# Interface mutations in a nanobody designed against a DUF465 protein

The target was a DUF465 domain-containing protein from a Bdellovibrionales bacterium. Its site comprised two helical stretches, an adjoining loop and the C-terminal tail. All structures and binding outcomes described here were computed predictions, and none was measured experimentally.

Target sequence: MSDSEHDLVSEFPEFRDKIHDLKVTDGHFRALFERYHEVNKLVMAAEHRTQPMSEEEEGKLRKERMQLKDDLYSILTTESS

Starting nanobody (VHH) sequence: EVQLVESGGGLVQAGGSLRLSCAASGSISNSIMMRWYRQAPGKQRELVASIFGSGFTVYVDSVKGRFTISRDNAENTLYLQMNSLKPEDTAVYYCWDFVRYRGGEGYWGQGTQVTVSS

Computed backbone of the complex, before any changes:
């Protein structure tokens, strides 16, 4: 569960090849992907109670995770020109 | 169709600041992402900064800490605040907009010249 490249692929298996290609060819997409992974790790740590975190802090991270996932999904579902 | 018009370029001494604007003819609230690119004489166009729908921003390393990308949905305008300018920043700067509902087509502005002198 710690391999960052597989977490997003399990969410969007139909986009496996596109995710791989974009990570290699678009450094700003790669940065978006890496931020999603980072935030997801923080949320998972809060869920497992391995770090003290207020309800407010956890809520902000969950919202950020959702927003970043929406960004990634919007890019992945749109045909490139 | 979206038309993009850049402005705010010009001649500035090294260490100075400029704010570029990119006015869109339509609503930018539908943009998946918006970007600034630049092209220096004799070089390929390079990506400088991106802002995504969520507000997440990314910068090329050479401009981190000096440039800030932002947008104003009410004004349908993308901005690039450029501080601590260097001669290496001399280029034509282009706005780019990627809009979901039109098949994900990217739209380019015409460019604005930025010249940084010593």
């Amino acid at each position: 569960m710690s391999d960052s490249e597989h977490d997003l692929v399990s969410e969007f298996p139909e986009f496996r090849d596109k995710i791989h290609d974009l990570k290699v060819t678009d450094g700003h997409f790669r940065a978006l992907f890496e931020r999603y992974h980072e935030v997801n790790k923080l949320v998972m740590a809060a869920e497992h109670r391995t770090q003290p975190m207020s309800e407010e802090e956890e809520g902000k991270l969950r919202k950020e995770r959702m927003q970043l996932k929406d960004d990634l999904y919007s890019i992945l579902t749109t045909e490139s020109s | 169709e979206v038309q993009l018009v850049e402005s705010g370029g010009g001649l500035v001494q090294a260490g100075g600041s400029l704010r570029l604007s990119c006015a869109a003819s339509g609503s930018i609230s539908n943009s998946i992402m918006m970007r600034w690119y630049r092209q220096a004489p004799g070089k390929q166009r390079e990506l400088v900064a991106s802002i995504f729908g969520s507000g997440f921003t990314v910068y090329v390393d050479s401009v981190k800490g000096r440039f800030t990308i932002s947008r104003d949905n009410a004004e349908n305008t993308l901005y690039l605040q450029m501080n601590s300018l260097k001669p290496e920043d001399t280029a034509v700067y282009y706005c780019w907009d990627f809009v979901r509902y039109r098949g994900g087509e990217g739209y380019w502005g015409q460019g604005t010249q930025v010249t940084v002198s010593s």

Numbering is sequential along each chain and follows no antibody scheme. In the starting model, the binder's CDR2 laid Phe52 and Phe56 against a largely nonpolar helical surface, while its Gly53 and Ser54 hydrogen-bonded to target Asp71. Binder Leu47, Ser50 and Val58 gathered around target His28, and CDR1 and CDR3 added further contacts. Each trial was made from, and compared with, the current lead, initially this starting design.

## Ser54 to Gln and Glu105 to Asp

Mutating Ser54 to Gln and Glu105 to Asp was predicted to leave the nanobody binding far less tightly. No reliable complex emerged. Ser54 had hydrogen-bonded to target Asp71 through both backbone and hydroxyl, whereas Glu105 in CDR3 had no stable contact, so a poor fit of the longer glutamine seemed the likelier cause.

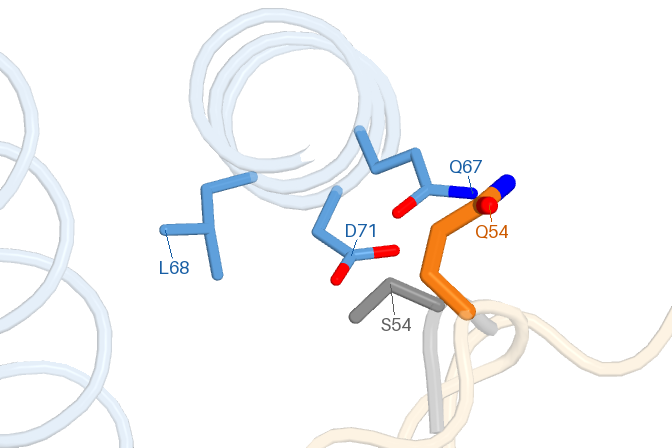
Ser54 to Gln, overlaid on the earlier pose, with the old side chain gray, the new one orange and target Gln67, Leu68 and Asp71 blue. These views use one predicted model apiece and draw its polar contacts as dashes; only those that persist from model to model count as bonds in the text.

## Gly53 to Leu and Gly104 to Asp

The binder carrying Gly53 to Leu and Gly104 to Asp greatly underperformed the current lead in modelled binding. Its placement became uncertain. Leucine may have crowded the backbone hydrogen bond from Gly53 to target Asp71, while aspartate put a negative charge where CDR3 had grazed target Glu79.

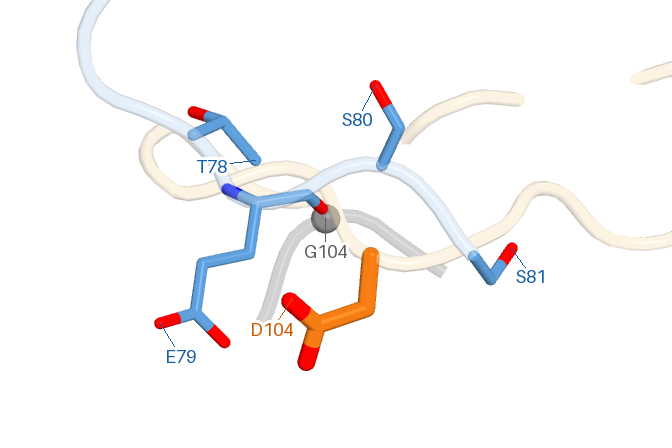
Gly104 to Asp, overlaid on the earlier pose beside target Thr78 through Ser81.

## Ile32 to Ser and Phe56 to Asp

For the Ile32 to Ser and Phe56 to Asp variant, predicted affinity declined steeply. Ile32 in CDR1 had rested on target Ser74, Ile75 and Thr78, and Phe56 on target Ala31, Leu32, Arg35 and Leu68. Small polar replacements presumably could not cover these surfaces, and no convincing binding mode remained.

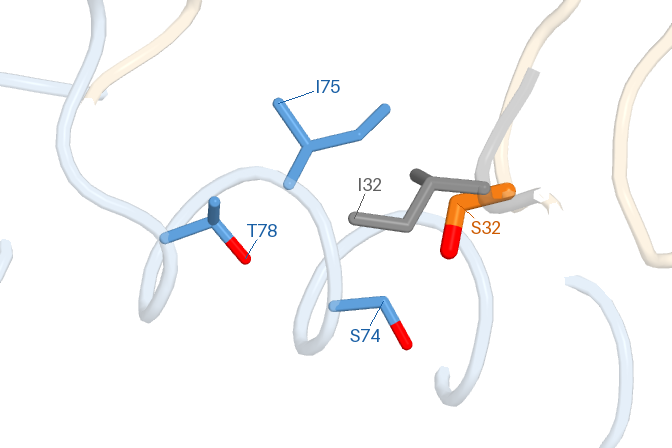
Ile32 to Ser, overlaid on the earlier pose beside target Ser74, Ile75 and Thr78.

## Ser54 to Asn and Gly104 to Arg

Computationally, the binder carrying Ser54 to Asn and Gly104 to Arg bound very unfavorably compared with the current lead. It could not be positioned reliably. Asparagine can donate hydrogen bonds, but perhaps not with serine's geometry toward target Asp71. Arginine also added bulk near the target's tail.

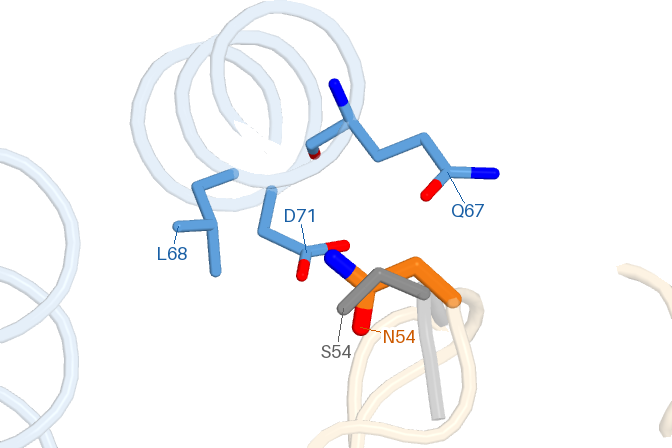
Ser54 to Asn, overlaid on the earlier pose beside target Gln67, Leu68 and Asp71.

## Gly53 to Asp and Tyr59 to Phe

For predicted binding, Gly53 to Asp with Tyr59 to Phe was very harmful. The complex was left poorly defined. Tyr59 in CDR2 had only brushed target His28, so suspicion fell mainly on the new aspartate, which could both crowd and repel target Asp71.

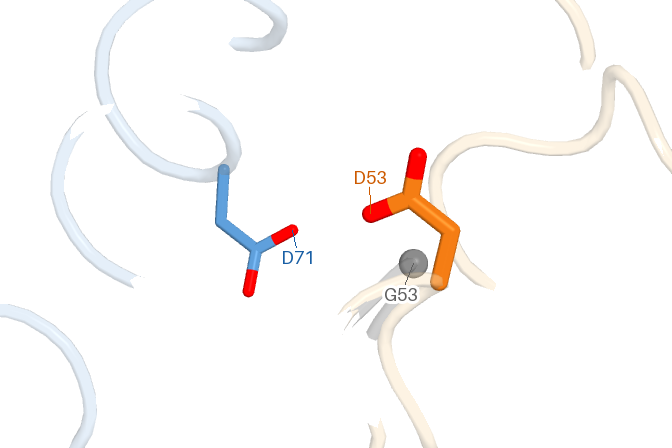
Gly53 to Asp, overlaid on the earlier pose beside target Asp71.

## Phe98 to Leu and Val99 to Thr

With Phe98 to Leu and Val99 to Thr, binding was expected to increase, and this CDR3 variant became the current lead. Leucine lay against target Thr78 as phenylalanine had, and position 99 had no persistent contact before or after. Binder Phe52 lost its contact with target His28. These contacts did not explain the gain.

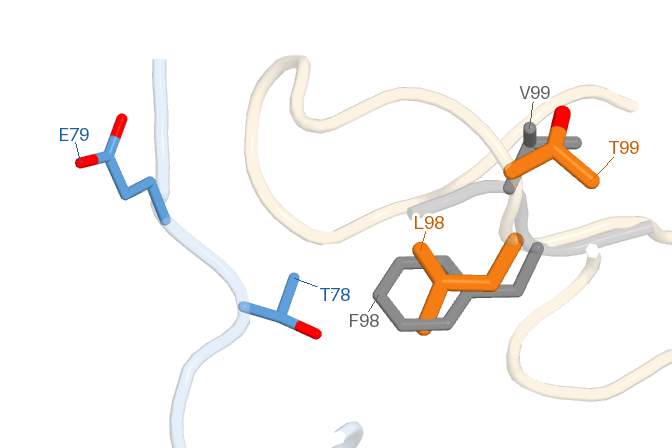
Phe98 to Leu and Val99 to Thr, with target Thr78 and Glu79.

## Phe56 to Ser and Gly103 to Ala

Mutating Phe56 to Ser and Gly103 to Ala was predicted to loosen binding greatly. No dependable pose was found. Gly103 had not engaged the target consistently, which pointed toward the loss of the aromatic ring covering target Leu32 and Leu68.

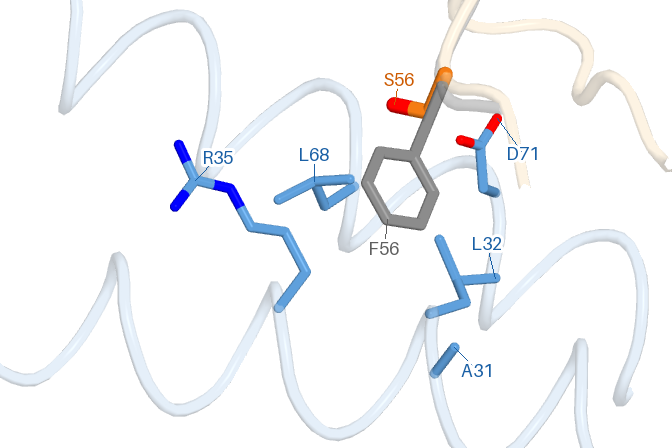
Phe56 to Ser, overlaid on the earlier pose beside target Ala31, Leu32, Arg35 and Leu68.

## Ser54 to His and Val58 to His

The binder carrying Ser54 to His and Val58 to His fell far short of the current lead in modelled binding. Its orientation was unresolved. Imidazole rings may have been too large, either beside target Asp71 or where valine had met target His28 and Ala31.

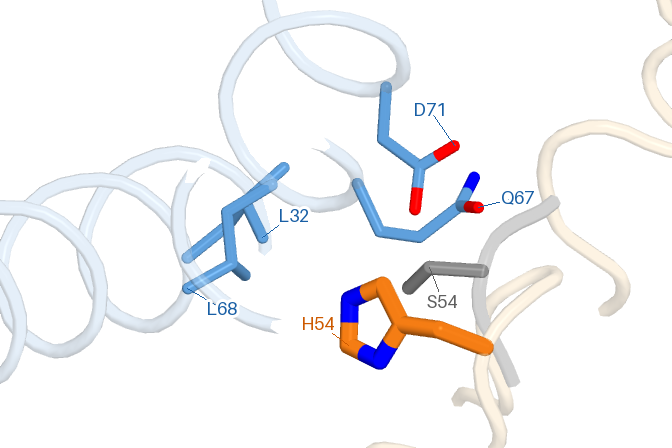
Ser54 to His, with target Leu32, Gln67, Leu68 and Asp71.

## Phe52 to His and Gly104 to Asn

For the Phe52 to His and Gly104 to Asn variant, computed affinity dropped sharply. Phe52 had lain against target Leu32, Asp71 and Ile75, while Gly104 merely skimmed the tail. The more polar histidine probably suited the aliphatic residues poorly, although the new complex was too uncertain to inspect.

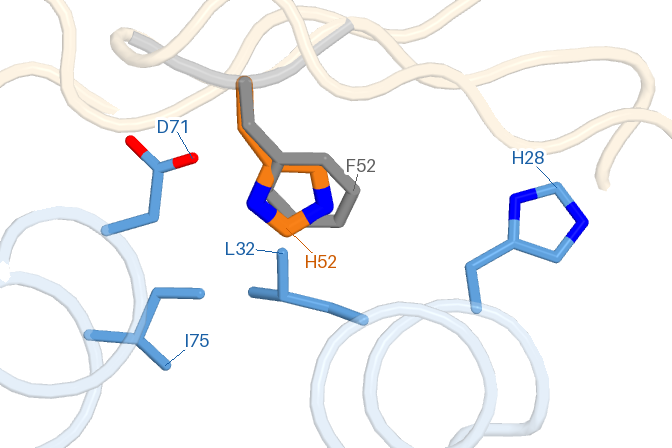
Phe52 to His, overlaid on the earlier pose beside target His28, Leu32, Asp71 and Ile75.

## Ser54 to Met and Tyr101 to Gln

In the calculations, the binder carrying Ser54 to Met and Tyr101 to Gln bound much less favorably than the current lead. Methionine kept the contact with target Gln67 and the backbone bond to target Asp71, but could not replace the hydroxyl's hydrogen bond. Binder Met33 also parted from target Ile75. Since position 101 made no lasting contact in either form, the result suggested that serine's hydroxyl mattered.

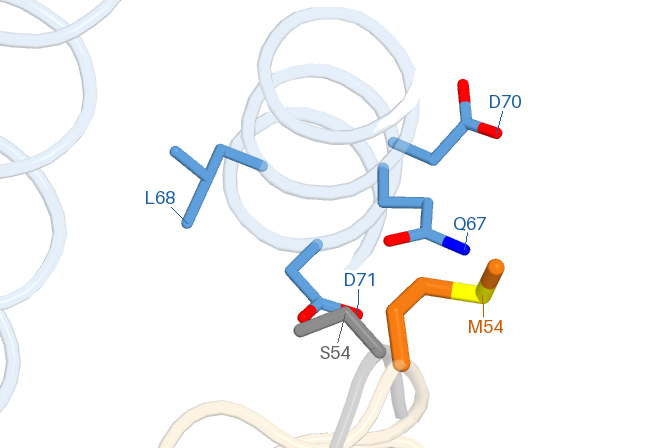
Ser54 to Met, with target Gln67, Leu68, Asp70 and Asp71.

## Phe52 to Tyr and Gly53 to Ser

For modelled binding, Phe52 to Tyr with Gly53 to Ser was strongly detrimental. The binder adopted a different pose, with tyrosine hydrogen-bonded to target Asp71 and lying against target Leu32, Gln67 and Leu68. Position 53 lost its backbone bond. The tyrosine may therefore have competed with the loop for the same carboxylate.

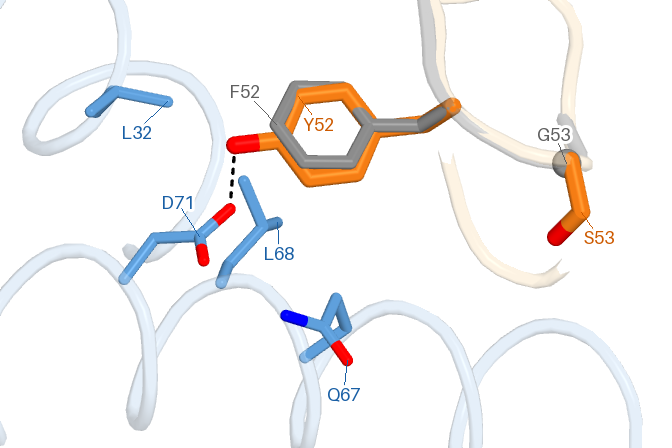
Phe52 to Tyr and Gly53 to Ser, with the old binder overlaid on the new pose beside target Leu32, Gln67, Leu68 and Asp71.

## Phe56 to Leu and Leu98 to Ile

With Phe56 to Leu and Leu98 to Ile, binding was expected to decrease markedly. Leu56 retained target Leu32, Arg35 and Leu68 but no longer reached Ala31, and Ile98 scarcely met target Thr78. Binder Met33 and Phe52 lost contact with target Ile75 and Asp71, respectively. Both mutations preserved hydrophobicity, so size and shape apparently mattered too.

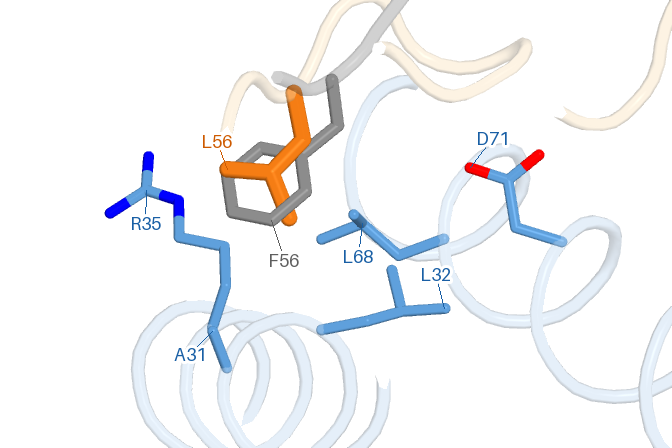
Phe56 to Leu, with target Ala31, Leu32, Arg35 and Leu68.

## Val58 to Ala and Gly106 to Lys

Mutating Val58 to Ala and Gly106 to Lys was predicted to tighten binding, and both mutations were carried into the current lead. Alanine kept contact with target His28 but gave up Ala31, while lysine lightly touched target Ser80 and Ser81. Binder Phe52 regained target His28, and binder Gly103 formed a backbone-to-backbone hydrogen bond with target Glu79. The loops may have settled more closely, though neither mutation could be credited alone.

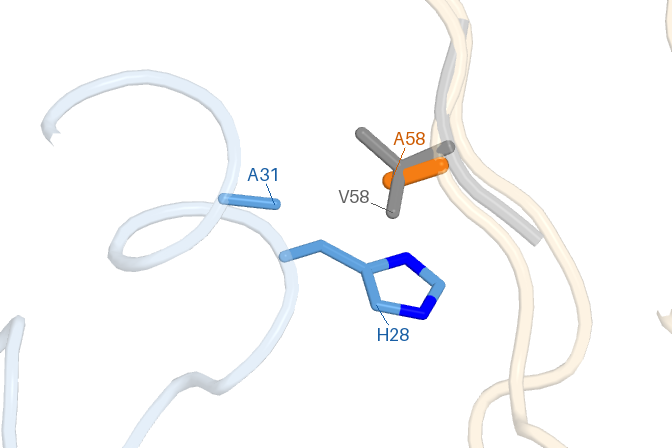
Val58 to Ala, with target His28 and Ala31.

## Arg35 to Asn and Ala58 to Thr

The binder carrying Arg35 to Asn and Ala58 to Thr performed far below the current lead in predicted binding. No clear pose survived. Short, neutral asparagine could not reproduce the salt bridge from CDR1 to target Asp26, and threonine introduced a polar branch beside target His28. Either could have contributed.

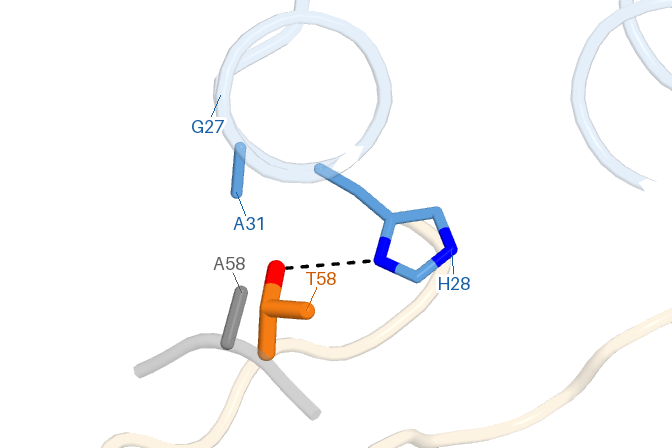
Ala58 to Thr, with target Gly27, His28 and Ala31.

## Arg100 to Asn and Gly104 to Pro

For the Arg100 to Asn and Gly104 to Pro variant, modelled affinity declined severely. The docking was uncertain. Asparagine was probably too short to keep arginine's hydrogen bond to target Ser74, and proline may have distorted CDR3 next to the bond between binder Gly103 and target Glu79.

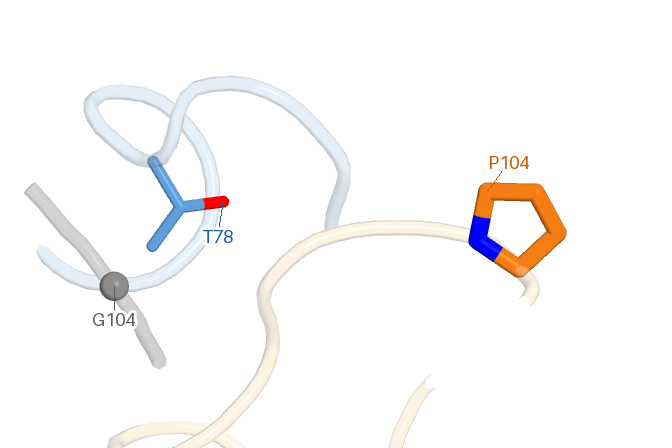
Gly104 to Pro, overlaid on the earlier pose beside target Thr78.

## Ser50 to Leu and Phe52 to Tyr

Computationally, the binder carrying Ser50 to Leu and Phe52 to Tyr bound far more weakly than the current lead. It lacked a trustworthy pose. Leucine removed the hydroxyl that had bonded to target His28, while tyrosine added one to a ring seated against target Leu32 and Ile75, plausibly mismatching both positions.

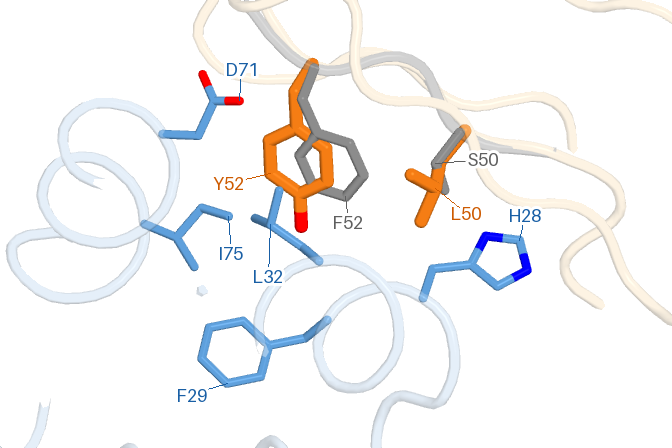
Phe52 to Tyr and Ser50 to Leu, overlaid on the earlier pose beside target His28, Phe29, Leu32, Asp71 and Ile75.

## Phe52 to Tyr and Glu105 to Val

For predicted binding, Phe52 to Tyr with Glu105 to Val was highly damaging. Tyrosine again hydrogen-bonded to target Asp71, exchanging target His28 and Ile75 for Glu64, Gln67 and Leu68. Binder Ile32 and Met33 left target Ile75, and the bond to target Glu79 disappeared. Position 105 still had no regular contact, so the added hydroxyl was the likelier source of the rearrangement.

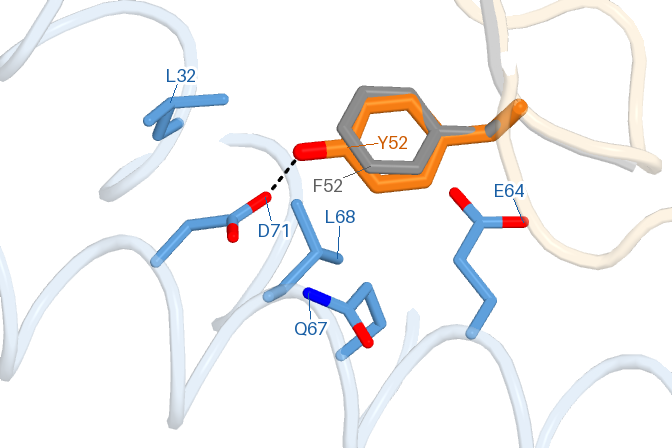
Phe52 to Tyr, with the old binder overlaid on the new pose beside target Leu32, Glu64, Gln67, Leu68 and Asp71.

## Phe52 to Asn and Lys106 to Tyr

With Phe52 to Asn and Lys106 to Tyr, binding was expected to fall far below that of the current lead. The binder could not be placed with confidence. Lysine had been peripheral, whereas Phe52 had bridged both target helices, a role that a small amide seemed unlikely to fill.

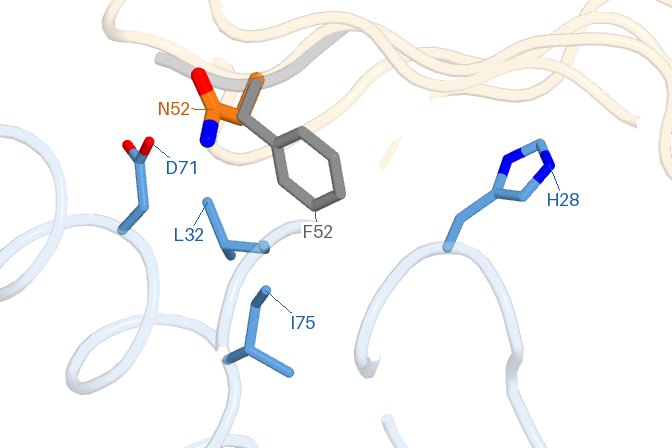
Phe52 to Asn, overlaid on the earlier pose beside target His28, Leu32, Asp71 and Ile75.

## Ile32 to Tyr and Lys106 to Ser

Mutating Ile32 to Tyr and Lys106 to Ser was predicted to leave binding much weaker. Tyrosine met target Ser74 but not Ile75, and serine lost lysine's slight contact with the tail. The hydrogen bonds from binder Arg100 and Gly103 to target Ser74 and Glu79 also vanished. Either mutation might have displaced CDR3.

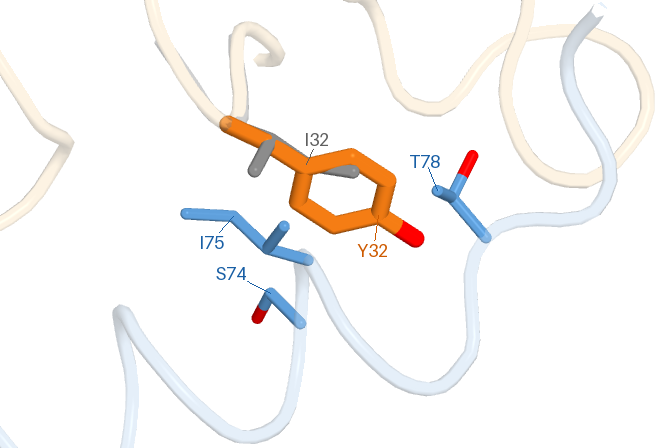
Ile32 to Tyr, with target Ser74, Ile75 and Thr78.

## Val58 to Ala, Phe98 to Leu, Val99 to Thr and Gly106 to Lys combined

The best design overall carried these four mutations. Its predicted binding was far better than that of the starting nanobody, and its interface was modelled with confidence.

Final sequence: EVQLVESGGGLVQAGGSLRLSCAASGSISNSIMMRWYRQAPGKQRELVASIFGSGFTAYVDSVKGRFTISRDNAENTLYLQMNSLKPEDTAVYYCWDLTRYRGGEKYWGQGTQVTVSS

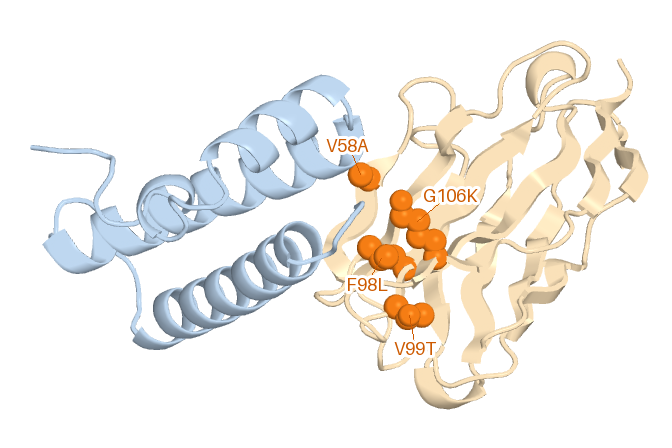
The final complex, with the target pale blue, the binder pale orange and the side chains differing from the start as orange spheres.

## What the predictions favored

Because mutations were made in pairs, preferences at single positions remained inferences. The predictions favored an interface centered on CDR2, with phenylalanine at binder positions 52 and 56 covering target Leu32, Leu68 and Ile75. Between them, a compact Gly53 and Ser54 offered backbone and hydroxyl hydrogen bonds to target Asp71. Beside target His28, the preferred binder had framework Leu47, a hydrogen-bonding Ser50 and a small nonpolar residue at position 58.

Around this core, the favored design placed hydrophobic Ile32 and Met33 on target Ile75, and Leu98 on target Thr78. Its Arg35 paired with target Asp26, its Arg100 bonded to target Ser74, and its Gly103 backbone met that of target Glu79.

The predictions disfavored variants with larger residues at binder positions 53 or 54, more polar residues at 52 (even tyrosine), smaller residues at 56, or serine or tyrosine at 32. Gains in predicted binding came from pairs that left the core intact and included a smaller hydrophobic side chain at its edge.